The surface this nanobody covers on its target, a bacterial acyl carrier protein, consists of a helix with exposed hydrophobic side chains and acidic residues near either end, together with the loops and short helical stretch that follow. All structures and outcomes here come from computation, not from experiment.

Target sequence: MNNDVFEKVQAIIVEQFEKDPQEVTRDKLLVEDLELDSLDMFDFVCALEKEYDFHFEREMGSSVGTVGDIVEQLEQHLSK

Starting nanobody: QVKLQESGGGLVQPGGSLRLSCASSVPLFSLDVVGWYRQAPGKQRELVAGIDREGRTRYADSVKGRFTISRDDAKNTVFLQMNSLTTEDTAVYYCNALRLEPRHFYGYWGQGTQVTVSS

Numbering runs sequentially along each chain, without an antibody numbering scheme, and every change is made in the binder.

In the starting model, binder V33, D52 and R58 gather around target L39, while binder R56 and R58 form salt bridges with target D37, D40 and D43. From CDR3, L98 and L100 cover target M41, and F105 reaches target M41, V45, F56, V64 and I70. The binder's framework also takes part, touching target F42, C46, K50 and H55. This design is the first running best.

## Variant 1

Next to the running best, the T57→E/F105→N/Y106→A variant is predicted to bind the target worse. Its placement is uncertain, so only the old contacts can guide us. Asparagine is small and polar for the hydrophobic site that F105 fills, and alanine removes the ring resting on target E59 and G61. T57 only grazes target L39, making the aromatic losses the likelier explanation.

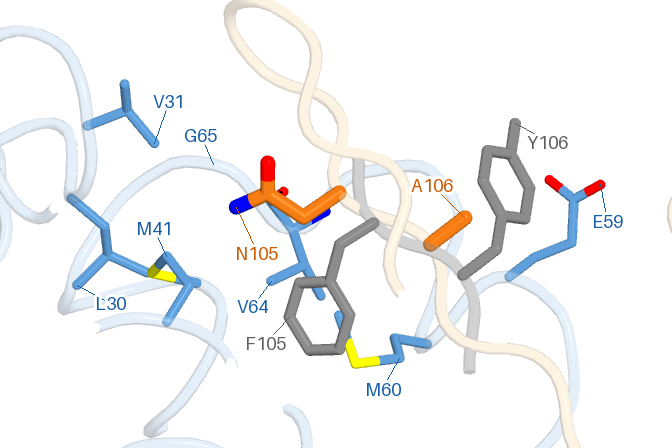
F105→N/Y106→A with target M41, E59 and V64; in the close-ups, old side chains are gray, new ones orange and target residues blue. Dashes in these pictures mark polar contacts in a single prediction; the description keeps to bonds found in a majority of the models.

## Variant 2

Applied to the running best, V33→P/D52→T/T57→V/L100→F disfavors binding in the prediction. No reliable pose emerges. All four original residues lie along target S38 to F42, with V33 touching S38, L39 and F42. Proline could distort CDR1, and phenylalanine may be too bulky where L100 meets target M41, but these effects cannot be separated.

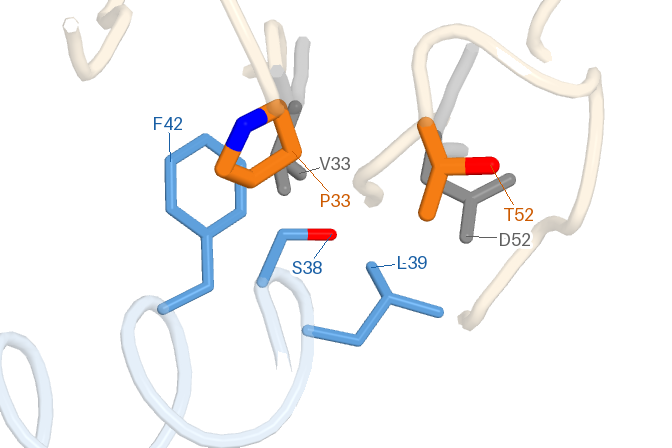
V33→P/D52→T with target S38, L39 and F42.

## Variant 3

D52→E/L100→T/Y106→D is expected to weaken the complex with the target. The model cannot place this variant with confidence. Threonine offers target M41 less hydrophobic surface than leucine does, and aspartate puts a negative charge where tyrosine lay against target E59, which may repel it. Glutamate also lengthens the side chain beside target L39.

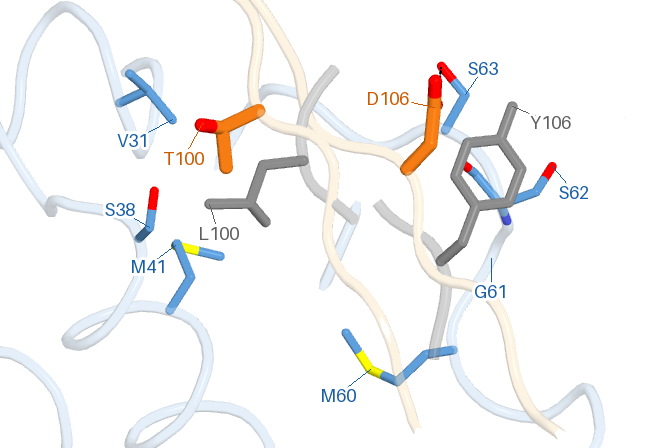
Y106→D/L100→T with target S38, M41 and G61.

## Variant 4

F105→N/Y106→L/Y108→G is expected to weaken binding. Three aromatic rings leave CDR3 together: one from the hydrophobic site around target V45 and V64, and two from beside target E59. The new pose is unreliable, but the loss of so much packing surface is a plausible cause.

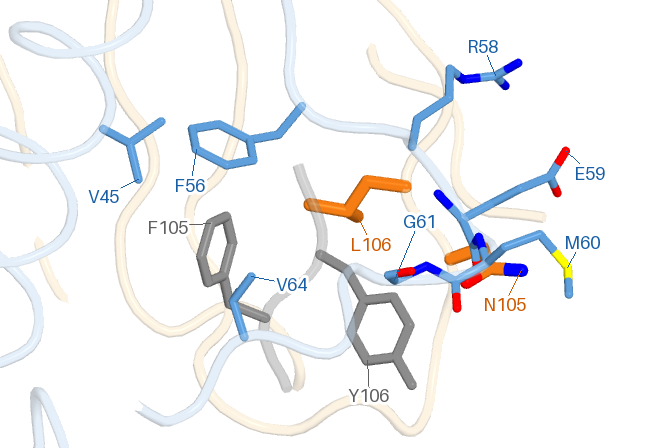
F105→N/Y106→L laid onto the earlier design's pose, with target V45, F56, E59 and V64.

## Variant 5

With G50→L/R58→H/L98→V/F105→L applied, predicted binding is greatly reduced. No trustworthy arrangement is found. Histidine is shorter than arginine and mostly neutral, so it is unlikely to keep the salt bridges from binder R58 to target D40 and D43. Two hydrophobic side chains facing target M41 also shrink, while leucine at position 50 may crowd target L39 and F42.

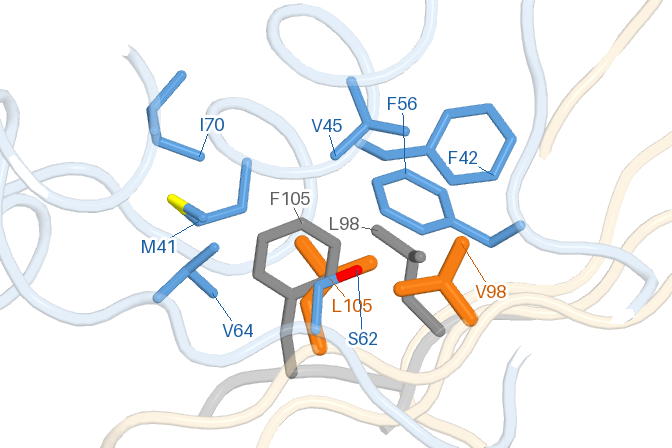
F105→L/L98→V with target M41, F42, V45 and V64.

## Variant 6

G50→V/L98→I/R103→S/H104→T lowers the computed affinity for the target. The binding geometry is unresolved. Valine and isoleucine branch close to the backbone, which may fit poorly beside target F42. The other changes shorten side chains that touch target L29 and S63. Serine could in principle keep the hydrogen bond from binder R103 to target V64, since it uses only backbone atoms.

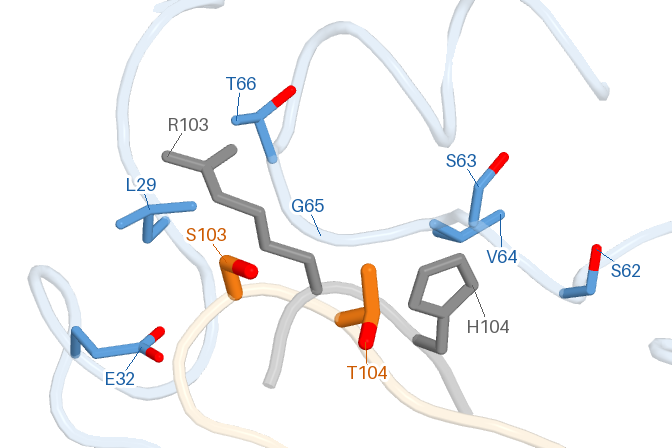
R103→S/H104→T with target L29, S63 and V64.

## Variant 7

The G50→S/H104→G/Y106→W/G107→R variant is predicted to bind far better than the running best, and takes its place. Where G107 hardly touched the target, R107 lies against target V45 and F56 and forms a salt bridge with target E49. Arginine suits such a site, offering a hydrocarbon stem to nonpolar neighbors and a charged tip to the acid.

Binder S50 now packs against target F42, and W106 rests on target R58 and M60 instead of E59 and G61. G104 gives up histidine's packing on target S63. In the framework, Y37 trades packing on target F42 and C46 for a hydrogen bond to target H55, and R45 gains a salt bridge with target D53. The benefit belongs to the four changes as a set.

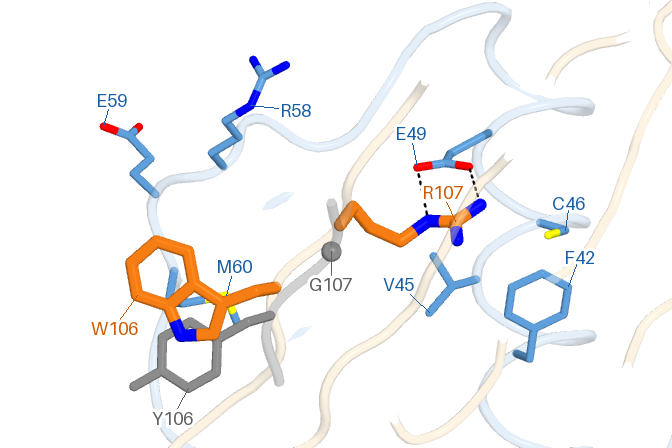
G107→R/Y106→W with target V45, E49, R58 and M60.

## Variant 8

In the model, D32→I/L98→E/L100→Y/F105→R strongly disfavors binding. Its pose cannot be trusted, but the chemistry is suggestive. Glutamate replaces a leucine on target M41 and F42, and arginine replaces the ring among target V45, F56, V64 and I70. Burying charges against nonpolar groups is costly, because nothing replaces the water they give up.

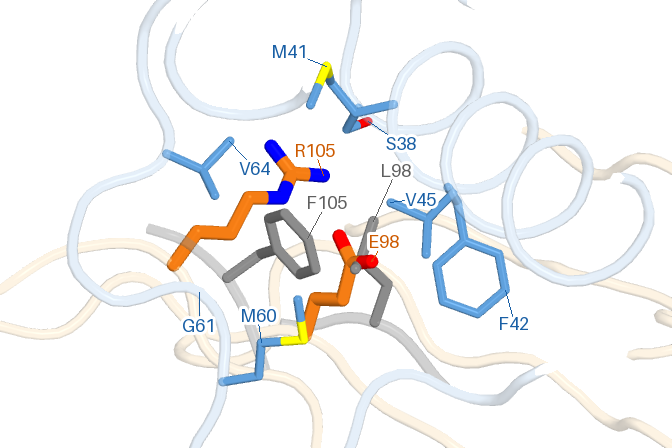
F105→R/L98→E with target M41, F42, V45 and V64.

## Variant 9

L100→N/P102→M is expected to weaken the complex substantially. L100 packs against target S38 and M41, whereas the similarly sized but polar asparagine holds no lasting contact. M102 also fails to engage the target, and losing proline may loosen CDR3. Farther away, the hydrogen bond from binder Y37 to target H55 disappears. The result fits a need for hydrophobic cover over target M41, though neither change is tested alone.

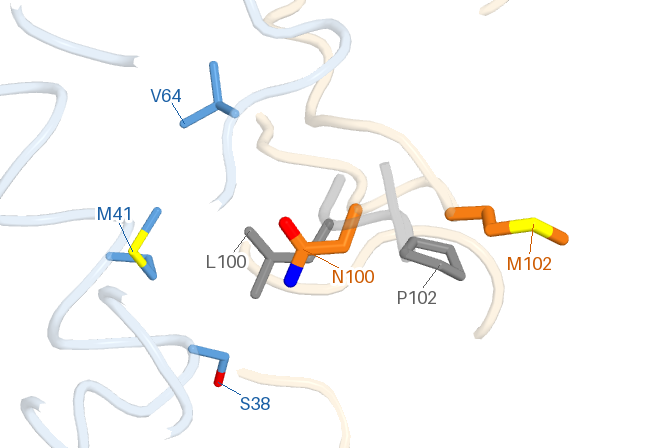
L100→N/P102→M with target S38, M41 and V64.

## Variant 10

S50→G/W106→L/R107→K is expected to make binding weaker. Lysine keeps the salt bridge with target E49 and the packing on target V45 and F56, and adds a backbone hydrogen bond to target R58. Glycine, however, only brushes target F42, and leucine sits on target E59 instead of R58 and M60. The contacts therefore point more toward positions 50 and 106 than toward the lysine.

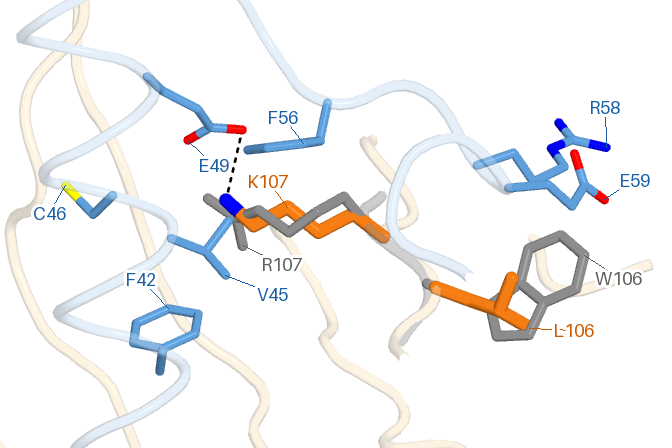
R107→K/W106→L with target V45, E49, R58 and E59.

## Variant 11

With D52→P/Y108→Q applied, modelled binding falls sharply. Proline still packs against target L39, and glutamine loses only a faint touch on target R58, so local contacts explain little. The framework loses the bonds from Y37 to target H55 and from R45 to target D53, suggesting that the binder sits differently.

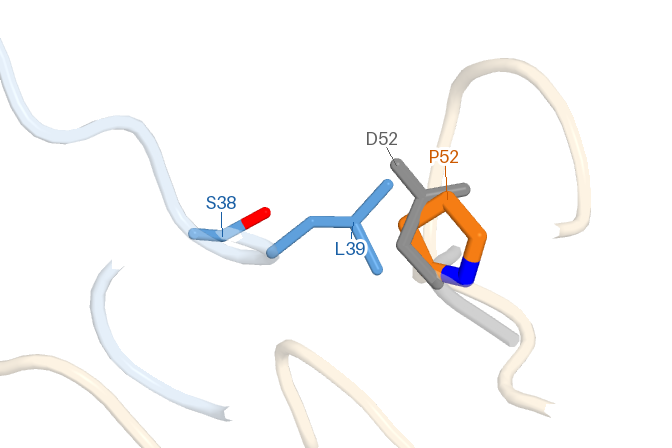
D52→P with target S38 and L39.

## Variant 12

S30→I/R103→Y boosts predicted affinity, and this variant becomes the running best. Position 30 makes no persistent contact before or after. At position 103, the backbone hydrogen bond moves from target S63 to V64. Tyrosine may favor a slightly different loop shape, but the contacts do not clearly account for the gain.

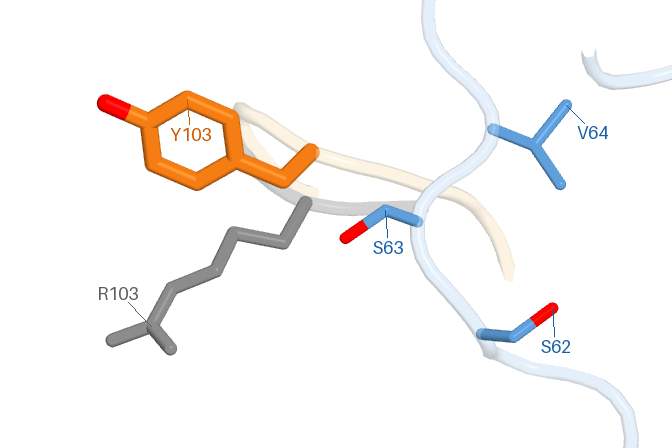
R103→Y with target S62, S63 and V64.

## Variant 13

Compared with the running best, the R56→N/L100→V/F105→L/R107→N variant is predicted to bind much worse. No dependable pose is obtained. Neutral asparagines cannot form the salt bridges that binder R56 and R107 make with target D37 and E49. Valine and leucine remain hydrophobic but are smaller than the residues they replace, so charge pairing and packing probably suffer together.

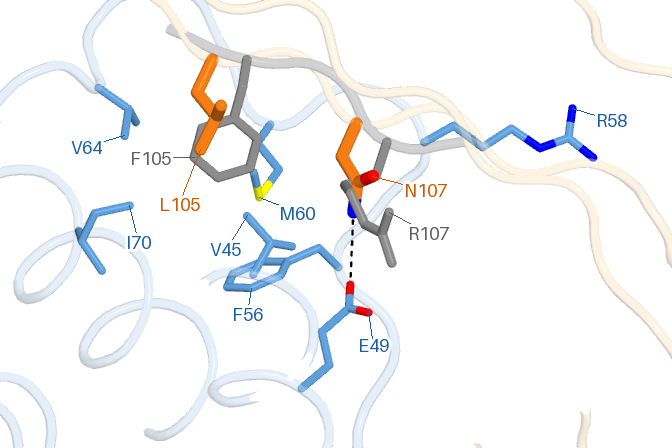
F105→L/R107→N with target V45, E49, F56 and V64.

## Variant 14

E54→G/E101→I is roughly binding-neutral in the prediction, and is not carried forward. Neither glutamate holds a steady contact, nor does the new glycine. I101 reaches target S62 and binder Y103 gains a hydrogen bond to target D69, while binder L98 shifts from target M41 to V45. Added contacts need not mean a better complex.

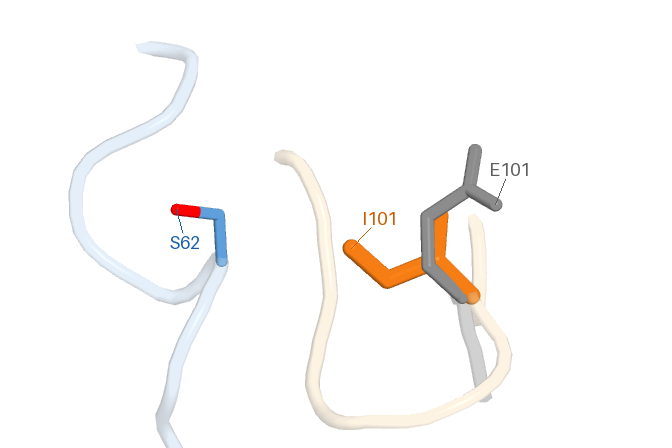
E101→I with target S62.

## Variant 15

G55→S/R99→Q/E101→I is expected to strengthen the complex, giving a new running best. Positions 55 and 99 have no stable target contact in either form, and I101 only skims target G61 and S62. Binder W106, however, gains a hydrogen bond to target S62. Since E101→I brings no net gain alongside E54→G, its companions may matter here, perhaps by shaping the loops.

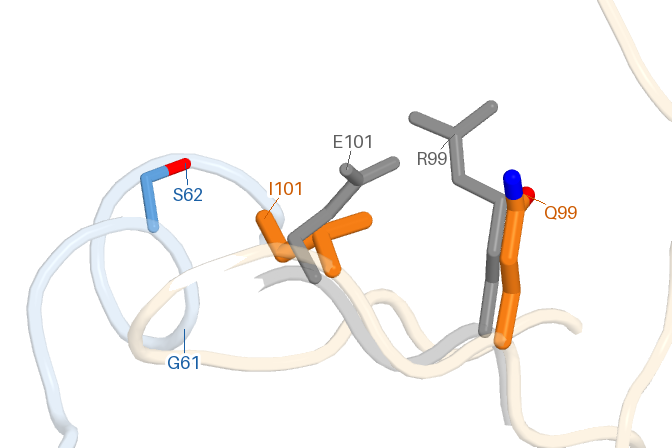
E101→I/R99→Q with target G61 and S62.

## Variant 16

D52→W/L100→P/Y103→F is expected to weaken binding severely. The variant's position on the target is uncertain. Tryptophan adds considerable bulk beside target L39, while proline removes the leucine on target S38 and M41 and constrains the CDR3 backbone. Phenylalanine looks the mildest change, as Y103 bonds to target V64 through its backbone.

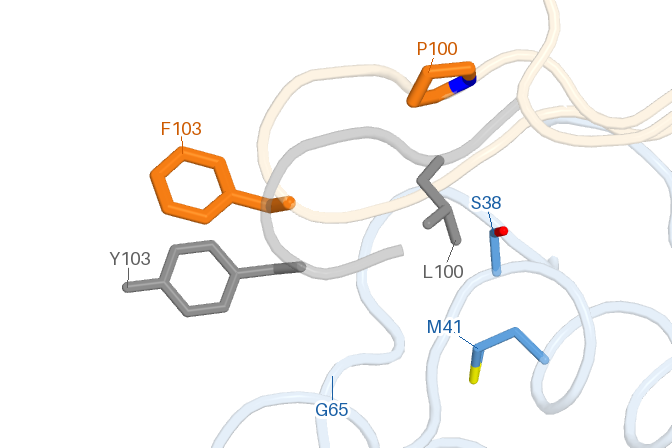
Y103→F/L100→P laid onto the earlier design's pose, with target S38, M41 and G65.

## Variant 17

With S50→G/W106→L applied, computed binding is greatly reduced. Glycine again gives up most of the contact with target F42. Leucine moves from target R58 to E59 and has no side-chain donor to replace tryptophan's hydrogen bond to target S62. Binder R45 also loses its salt bridge with target D53. With R107 retained this time, the pair is enough to cause a loss, though the share of each remains unknown.

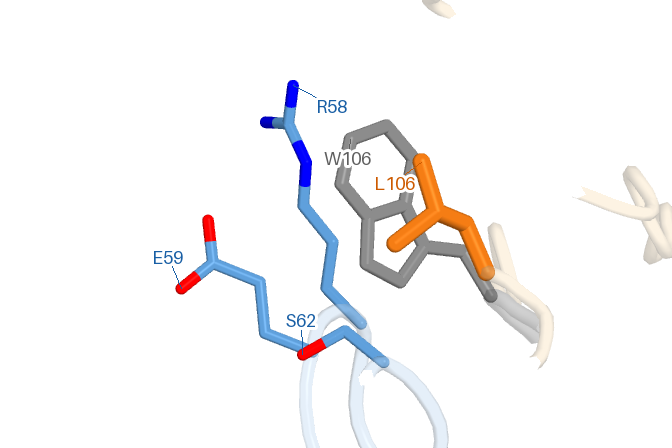
W106→L with target R58, E59 and S62.

## The resulting design

The best design overall is variant 15, which also carries the changes from variants 7 and 12. Its modelled interface is confident, and it is predicted to bind far better than the starting nanobody.

Final sequence: QVKLQESGGGLVQPGGSLRLSCASSVPLFILDVVGWYRQAPGKQRELVASIDRESRTRYADSVKGRFTISRDDAKNTVFLQMNSLTTEDTAVYYCNALQLIPYGFWRYWGQGTQVTVSS

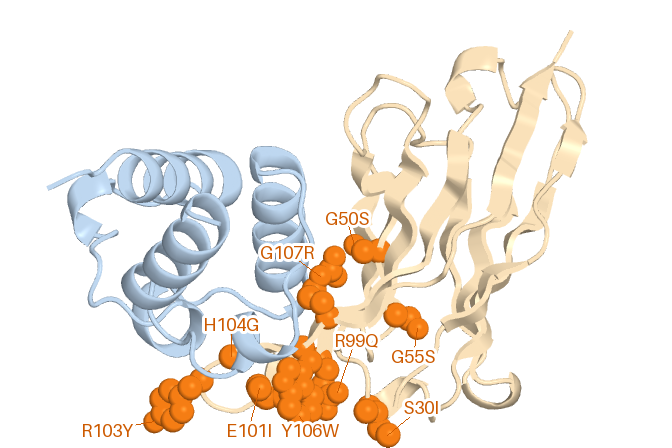
The whole final complex, with the target pale blue, the binder pale orange and side chains that differ from the start as orange spheres.

## What this target wants

The predictions favor a hydrophobic center. Binder F105 supplies an aromatic ring among target M41, V45, F56, V64 and I70, and leucines at 98 and 100 help cover target M41. Every variant altering these positions fares worse, although always with other changes present. Beside target F42, the models favor a small serine at binder position 50, with V33 and D52 retained against target L39.

Around that center, they favor long, positive side chains facing acids: binder R56 to target D37, R58 to D40 and D43, R107 to E49, and framework R45 to D53. Tryptophan at binder position 106 offers both a broad ring for target R58 and a hydrogen bond to target S62. Binder Y103 holds the backbone of target V64, and framework Y37 bonds to target H55.

The predictions argue against shrinking the central hydrophobic side chains, making them polar or charged, neutralizing the interface arginines, or introducing proline at binder positions 33, 52 or 100. They leave more freedom at peripheral positions such as 30, 55, 99 and 101, which accept changes while making little direct contact.